The binder covered a patch on UPF0235 protein GX581_07540, from Syntrophomonadaceae, formed mainly by two loops. One offered an arginine, a serine and backbone groups available for hydrogen bonding. The other presented a nonpolar ridge of two prolines and a valine. Nearby strand and helix residues completed the site.

Target sequence: MTGHGLNLNEAAGGIRLEVKVQPRSAKNMVNGVQEGRLKLKITSPPVEGEANKMLVDYLSRLLALPKKNISIIKGDTSSHKLLEISGITREDLLSKLGLQ

Starting minibinder, 86 residues: PSAPERVYLVFLKIIDEVLKDVDDRDREDLENLLKRIAAEWVMAMFAQGDDVDMTPGSPLYNFWKNWLKKYVKKMVKKFAAERANQ

A model of the two together, with the target as the first chain:
Amino acid sequence: MTGHGLNLNEAAGGIRLEVKVQPRSAKNMVNGVQEGRLKLKITSPPVEGEANKMLVDYLSRLLALPKKNISIIKGDTSSHKLLEISGITREDLLSKLGLQ
Amino acid sequence: PSAPERVYLVFLKIIDEVLKDVDDRDREDLENLLKRIAAEWVMAMFAQGDDVDMTPGSPLYNFWKNWLKKYVKKMVKKFAAERANQ
């Protein structure tokens, strides 16, 4: 699908997508798509590990999914992360991200 | 006061509240730690030009108050454990 630009890949454990996290934001928000990656602004305290916790928290609420359905499978210490999200269809995921 | 100073002053009020019942042994170190966290975050927000709403009851205010309460509990346990190991 070329209309939204976000790369989504089906895997056995769910839908995989790359995200670029911009921490230290005043609010959590989807900040568009760039180079096939989802850009996210995340409110995170400047404390080790908090950005990942807030990322999963935010996506859990945005997508209406349990936190256990949202995994960071690559890039734990990087602003560029690979996520795997289970329990949601591709169409519903794109709709909830505001990309349709 | 400037917008960053007004936001920081809100943090100072929250910090005083969350440290209210903390043992005197830990209070000064925790206060300094929380002030550093708040200052770093506030400076980052205004360097990025973000619109910051720290009005009591706002989502951002509630997030920070809740996070700071949990962080203080965590650090008090950490300090107590460190004293037990010395």

All structures and binding outcomes described here came from computation, not from experiment.

At the start, the binder's second helix lay across both loops. Its Ile37, Glu40 and Trp41 met target Pro46, while its Trp41, Ala44, Met45 and Gln48 surrounded target Arg24. From the third helix, Phe63, Trp64 and Trp67 gathered around target Pro45. All mutations were made in the binder.

## Mutant 1

Met45Thr was predicted to strengthen binding. On the second helix, methionine had rested against target Arg24, Ser25 and Ala26. Threonine kept the Ala26 contact and hydrogen-bonded to the Arg24 backbone. Binder Gln48 also reached target Gln22, and binder Asp50 formed a salt bridge with target Lys41. The shorter side chain may have let this polar region settle closer. The mutation was carried forward.

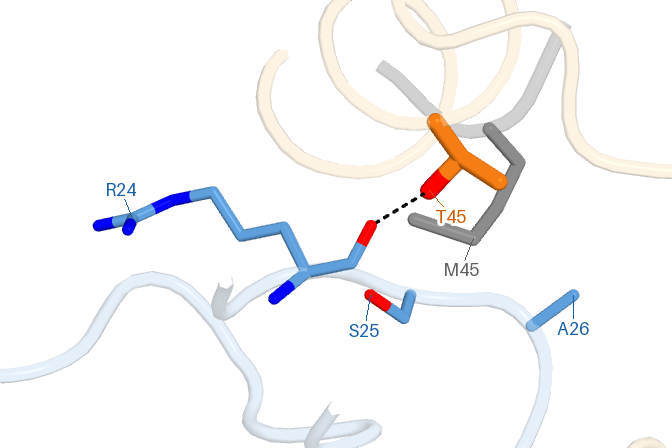
Met45Thr, with the old side chain in gray, the new one in orange, and target Arg24, Ser25 and Ala26 in blue. Throughout, dashed lines are the polar contacts of just the one model drawn; some don't hold up in repeat predictions, and the text doesn't count them.

## Mutant 2

Glu40His with Leu60Tyr scored far below the best design so far. The original residues had touched target Pro46 and Ala26, respectively, but the mutant could not be placed reliably on the target. Tyrosine may have crowded the loop, although neither mutation was tested alone.

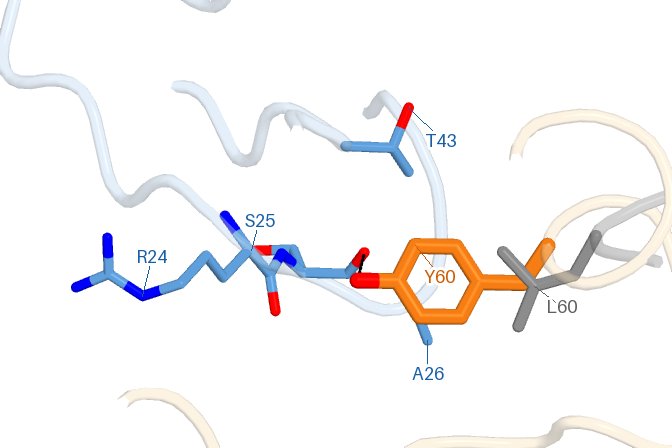
Leu60Tyr beside target Arg24, Ser25, Ala26 and Thr43.

## Mutant 3

With Ile37Val, Glu40Leu and Phe63Met, predicted binding was much weaker. All three positions had bordered the target's proline ridge, and no dependable bound arrangement emerged. Reshaping so much of that packing at once plausibly spoiled the fit, even with nonpolar replacements.

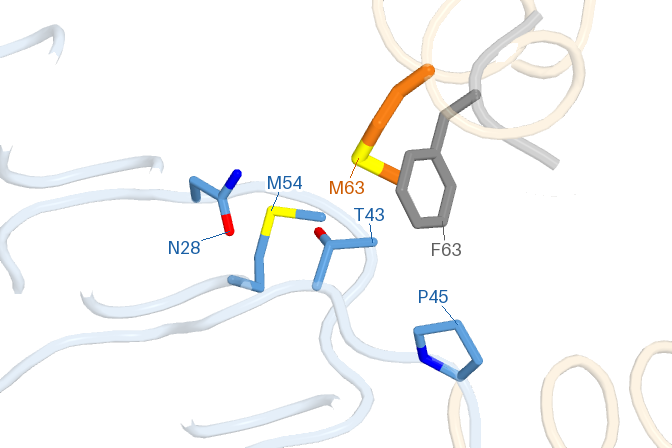
Phe63Met with target Thr43, Pro45 and Met54.

## Mutant 4

Ala44Asp, Leu60Phe and Trp67Phe together were expected to hurt binding badly. Binder Ala44 had touched target Arg24, and binder Leu60 target Ala26. Trp67 had covered target Pro45 and Val47 and hydrogen-bonded to target Glu50, a bond that phenylalanine's ring cannot make. The mutant's placement was too uncertain to assign a cause.

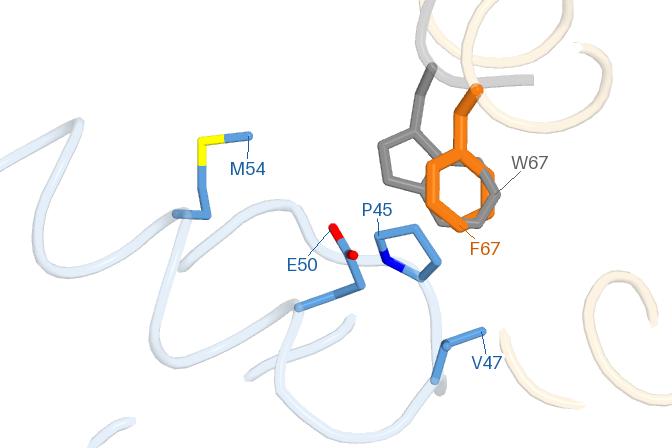
Trp67Phe near target Pro45, Val47, Glu50 and Met54.

## Mutant 5

The modelled interface improved with Val42Ile and Thr45Ala. Position 42 had no lasting target contact before or after. Alanine gave up threonine's hydrogen bond and only grazed target Arg24, while binder Trp41 gained contact with target Ser25. That bond thus appeared dispensable, and smallness may have mattered more at position 45, though an indirect effect of Ile42 remained possible. Both mutations were kept.

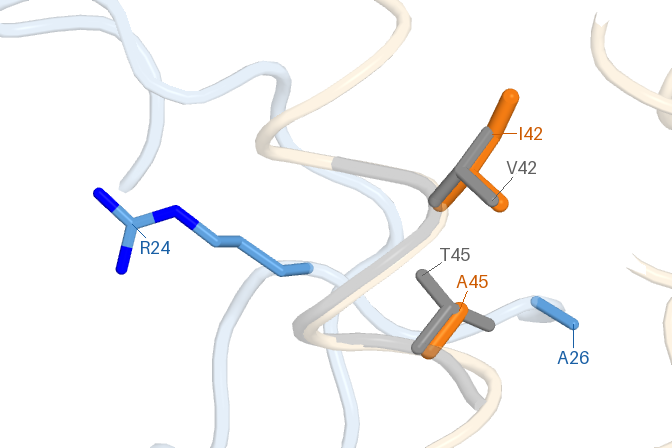
Thr45Ala and Val42Ile with target Arg24 and Ala26.

## Mutant 6

Ile37Val plus Phe63Ser was predicted to weaken binding greatly. Valine still met target Pro46 and Val47, but serine lost the ring's packing against target Thr43, Pro45 and Met54, making it the likelier cause. Binder Trp41 and Gln48 also lost hydrogen bonds, and binder Lys74 approached the like-charged target Lys53.

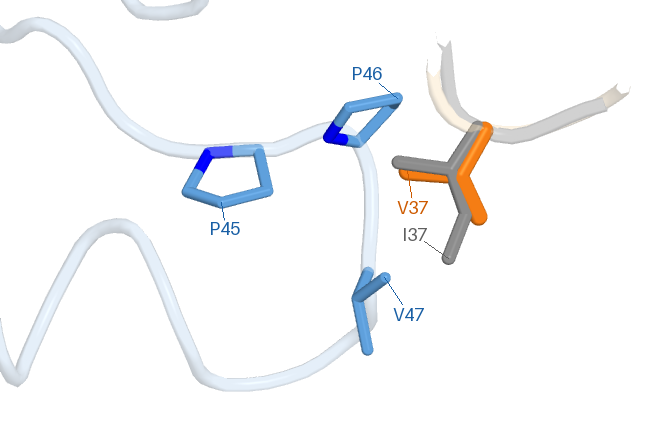
Ile37Val beside target Pro45, Pro46 and Val47.

## Mutant 7

The modelled interface deteriorated sharply with Glu40Asp and Trp41Val. Tryptophan had spanned both target loops and hydrogen-bonded to the target's Thr43 backbone, whereas valine scarcely reached either loop. Binder Ile37 also lost its hold on the ridge. A new salt bridge from Asp40 to target Arg24 apparently could not compensate.

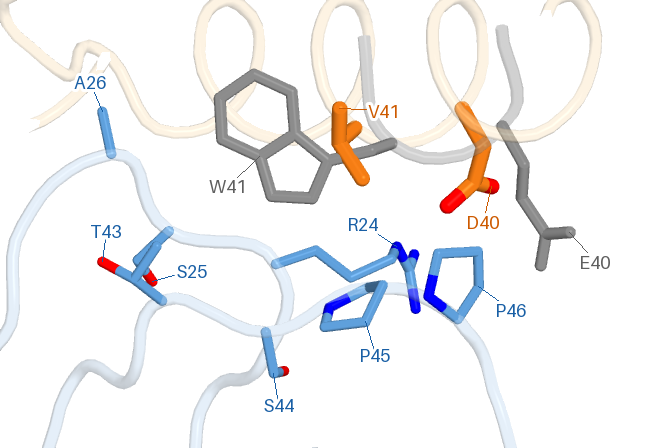
Trp41Val and Glu40Asp with target Arg24 to Ala26 and Thr43 to Pro46.

## Mutant 8

Combining Ile37His, Trp41Glu and Ala45Tyr made predicted binding far weaker, and no convincing complex formed. Polar groups replaced the side chains covering target Pro46, and a bulky ring replaced the alanine near target Arg24. Lost packing and crowding were both plausible explanations.

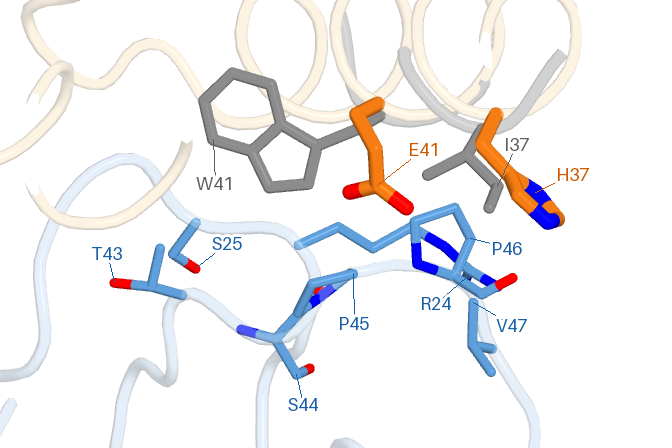
Trp41Glu and Ile37His laid onto the earlier design's pose, near target Arg24, Pro46 and Val47.

## Mutant 9

Gln48Arg scored below the best design so far. From the second helix, glutamine had hydrogen-bonded to target Gln22, Ser25 and the Arg24 backbone. Arginine still touched Gln22 but bonded to the target's Pro23 backbone instead, and the salt bridge from binder Asp50 to target Lys41 disappeared. A longer, positive side chain probably suited this network less well than an amide, which can both donate and accept hydrogen bonds.

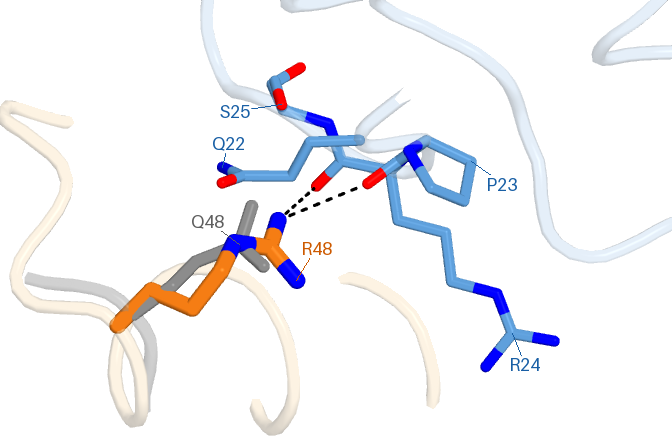
Gln48Arg with target Gln22, Pro23, Arg24 and Ser25.

## Mutant 10

Asn66Lys left predicted binding essentially unchanged. Neither side chain engaged the target consistently from this third-helix position. Binder Lys70 drew near target Lys53, and binder Gln48 lost its bond to target Ser25, with little apparent cost. The mutation was not kept.

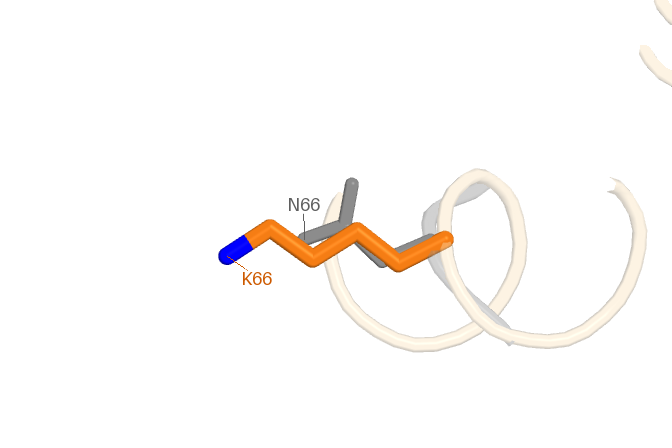
Asn66Lys, with no target residue close enough to be drawn.

## Mutant 11

Trp41Thr, Phe63Ile and Trp67Asn were predicted to weaken binding severely. The mutant had no trustworthy position on the target. All three aromatic side chains had lain against the target's prolines, so their joint removal probably stripped away much of the nonpolar interface.

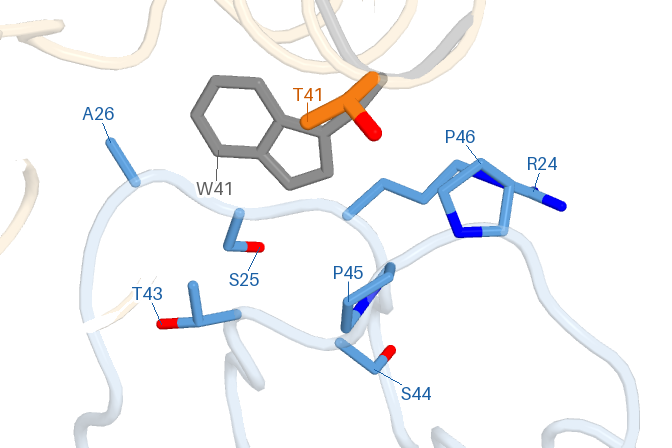
Trp41Thr laid onto the earlier design's pose, with target Arg24 to Ala26 and Thr43 to Pro46.

## Mutant 12

Asp50Gln was expected to hurt binding substantially. From the binder's loop, glutamine preserved the bond to the target's Ala26 backbone and added one to target Ser25, but being neutral, it lost the salt bridge with target Lys41. Binder Gln48 also lost its bonds to target Arg24 and Ser25. Aspartate's charge and short reach may both have helped organize this region.

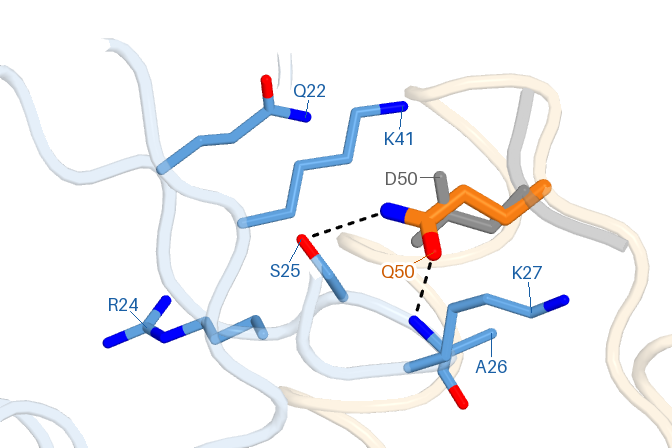
Asp50Gln near target Ser25, Ala26 and Lys41.

## Mutant 13

Ala44Ser, Phe63Trp and Met75Gln together scored above the best design so far. Serine stayed against target Arg24 and added a hydrogen bond to its backbone. Tryptophan offered a broader ring to the same target Thr43, Pro45 and Met54, while position 75 remained without steady contact. Binder Gln48 gained a bond to target Lys41, although binder Trp41 let go of target Thr43 and Pro46. No single mutation could be credited, and all three were carried forward.

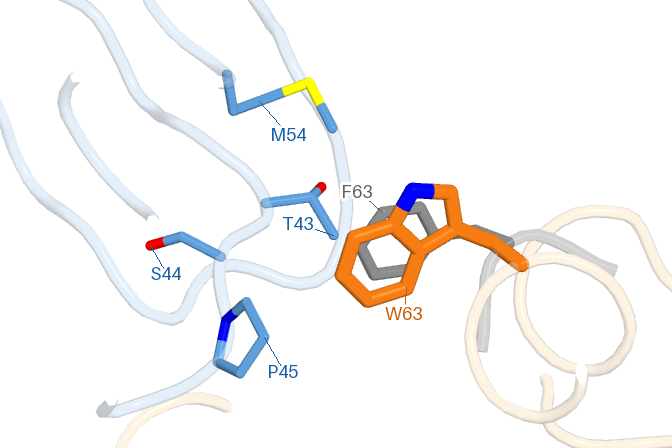
Phe63Trp with target Thr43, Ser44, Pro45 and Met54.

## Mutant 14

Predicted binding was much weaker with Ser44Ile. Isoleucine still touched target Arg24 but had no hydroxyl to bond to its backbone, and binder Gln48 lost its bond to target Lys41. Binder Trp41 picked up contacts with target Arg24 and Pro46 without making up the loss. Since alanine had been tolerated here, branched bulk probably contributed alongside the missing bond.

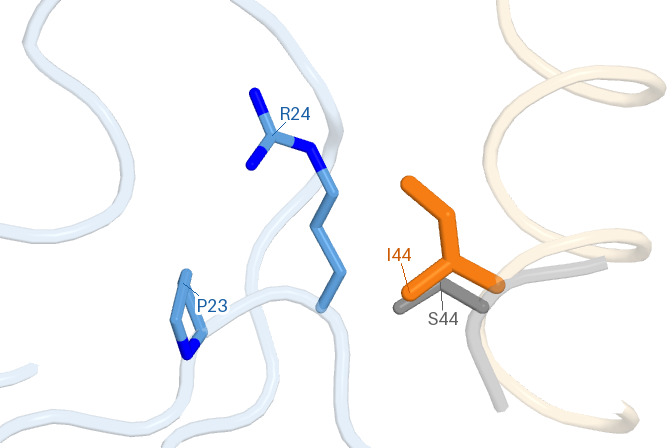
Ser44Ile beside target Pro23 and Arg24.

## Mutant 15

Ser44Phe, Asp50Glu and Leu60Val scored far below the best design so far. The replaced residues had all contacted target Arg24 or Ala26, and the mutant found no reliable binding mode. Excess bulk at position 44 would fit the isoleucine result, but the other two mutations could also have contributed.

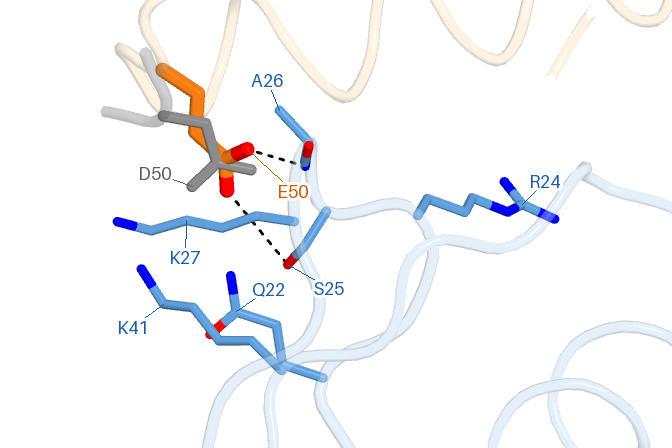
Asp50Glu near target Ser25, Ala26 and Lys41.

## Mutant 16

With Asp51Val and Trp63Ile, the modelled interface deteriorated greatly. Loop position 51 only brushed target Ala26 in either form. Isoleucine, however, lost tryptophan's contacts with target Thr43, Pro45 and Met54. This suggested that position 63 needed a ring's reach as well as nonpolar character, although an effect of Val51 could not be excluded.

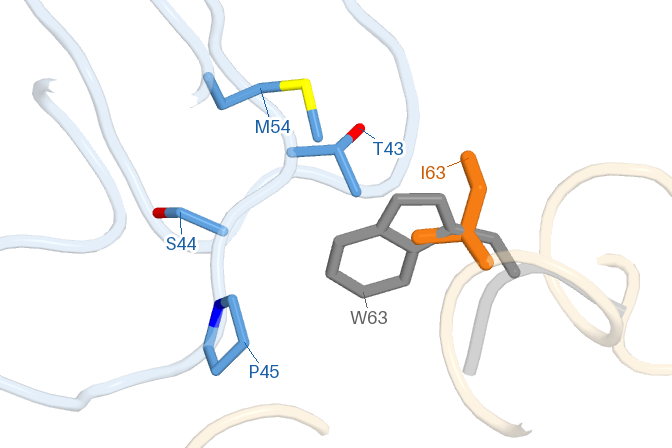
Trp63Ile with target Thr43, Ser44, Pro45 and Met54.

## Mutant 17

Gln48Asn with Trp63Phe was expected to hurt binding considerably. Asparagine, one methylene shorter, lost glutamine's bonds to target Pro23, Arg24, Ser25 and Lys41. Binder Ser44 also lost its bond to target Arg24, despite a new salt bridge from binder Glu40 to that arginine. Phenylalanine kept the same packing partners and had served in earlier designs, so the shortened amide was the likelier cause.

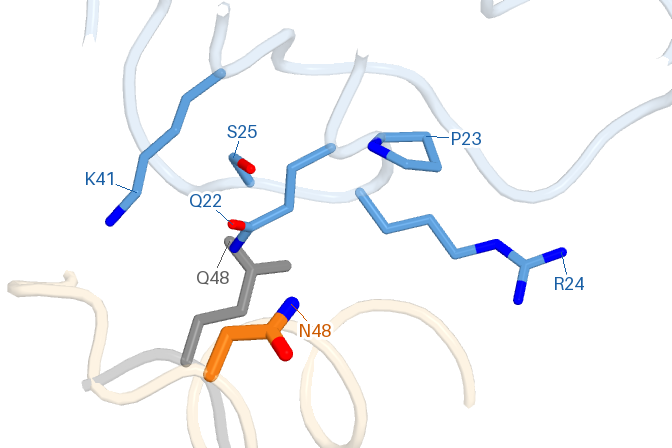
Gln48Asn with target Gln22 to Ser25 and Lys41.

## Mutant 18

Trp41His alone made predicted binding far weaker. Tryptophan had lain along target Arg24, Ser25 and Ala26, and with histidine the binder could no longer be positioned with confidence. A smaller, more polar ring apparently could not replace the broad indole surface.

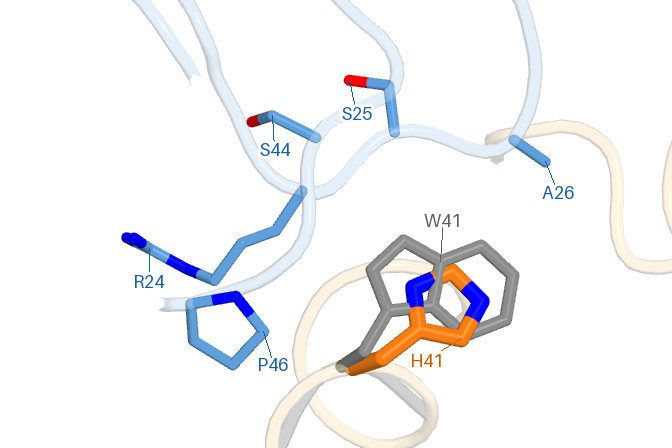
Trp41His laid onto the earlier design's pose, near target Arg24, Ser25, Ala26 and Pro46.

## Final design

Mutant 13 was the best design overall, carrying Val42Ile, Ala44Ser, Met45Ala, Phe63Trp and Met75Gln relative to the start. It scored far above the starting design, and its interface was predicted with confidence.

Final sequence: PSAPERVYLVFLKIIDEVLKDVDDRDREDLENLLKRIAAEWIMSAFAQGDDVDMTPGSPLYNWWKNWLKKYVKKQVKKFAAERANQ

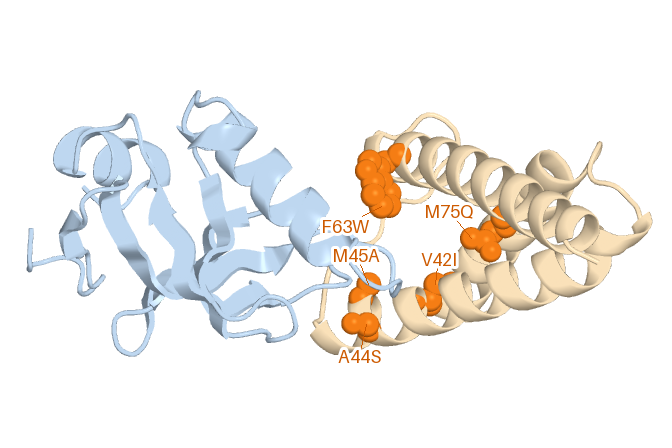
The final complex, with the target in pale blue, the binder in pale orange, and side chains that differ from the start as orange spheres.

## What this target wants

Along the target's Arg24 loop, the predictions favored a broad tryptophan at binder position 41 and closely fitted polar groups. These were Gln48, reaching the loop backbone and target Ser25 and Lys41, and Asp50, pairing with that lysine. Small residues did best beside them, with serine or alanine at position 44 and alanine or threonine at 45.

Around the target's proline ridge, the predictions favored tryptophan or phenylalanine at binder position 63. Binder Ile37, Glu40, Trp64 and Trp67 completed that packing, and Leu60 rested on target Ala26. Their individual importance was less certain, because Trp64 was never mutated and the others changed only in combinations.

The predictions argued against shrinking binder Trp41, placing bulk at position 44, changing the reach of Gln48 or neutralizing Asp50. Every mutant lacking an aromatic ring at position 63 also scored poorly, though each carried other mutations.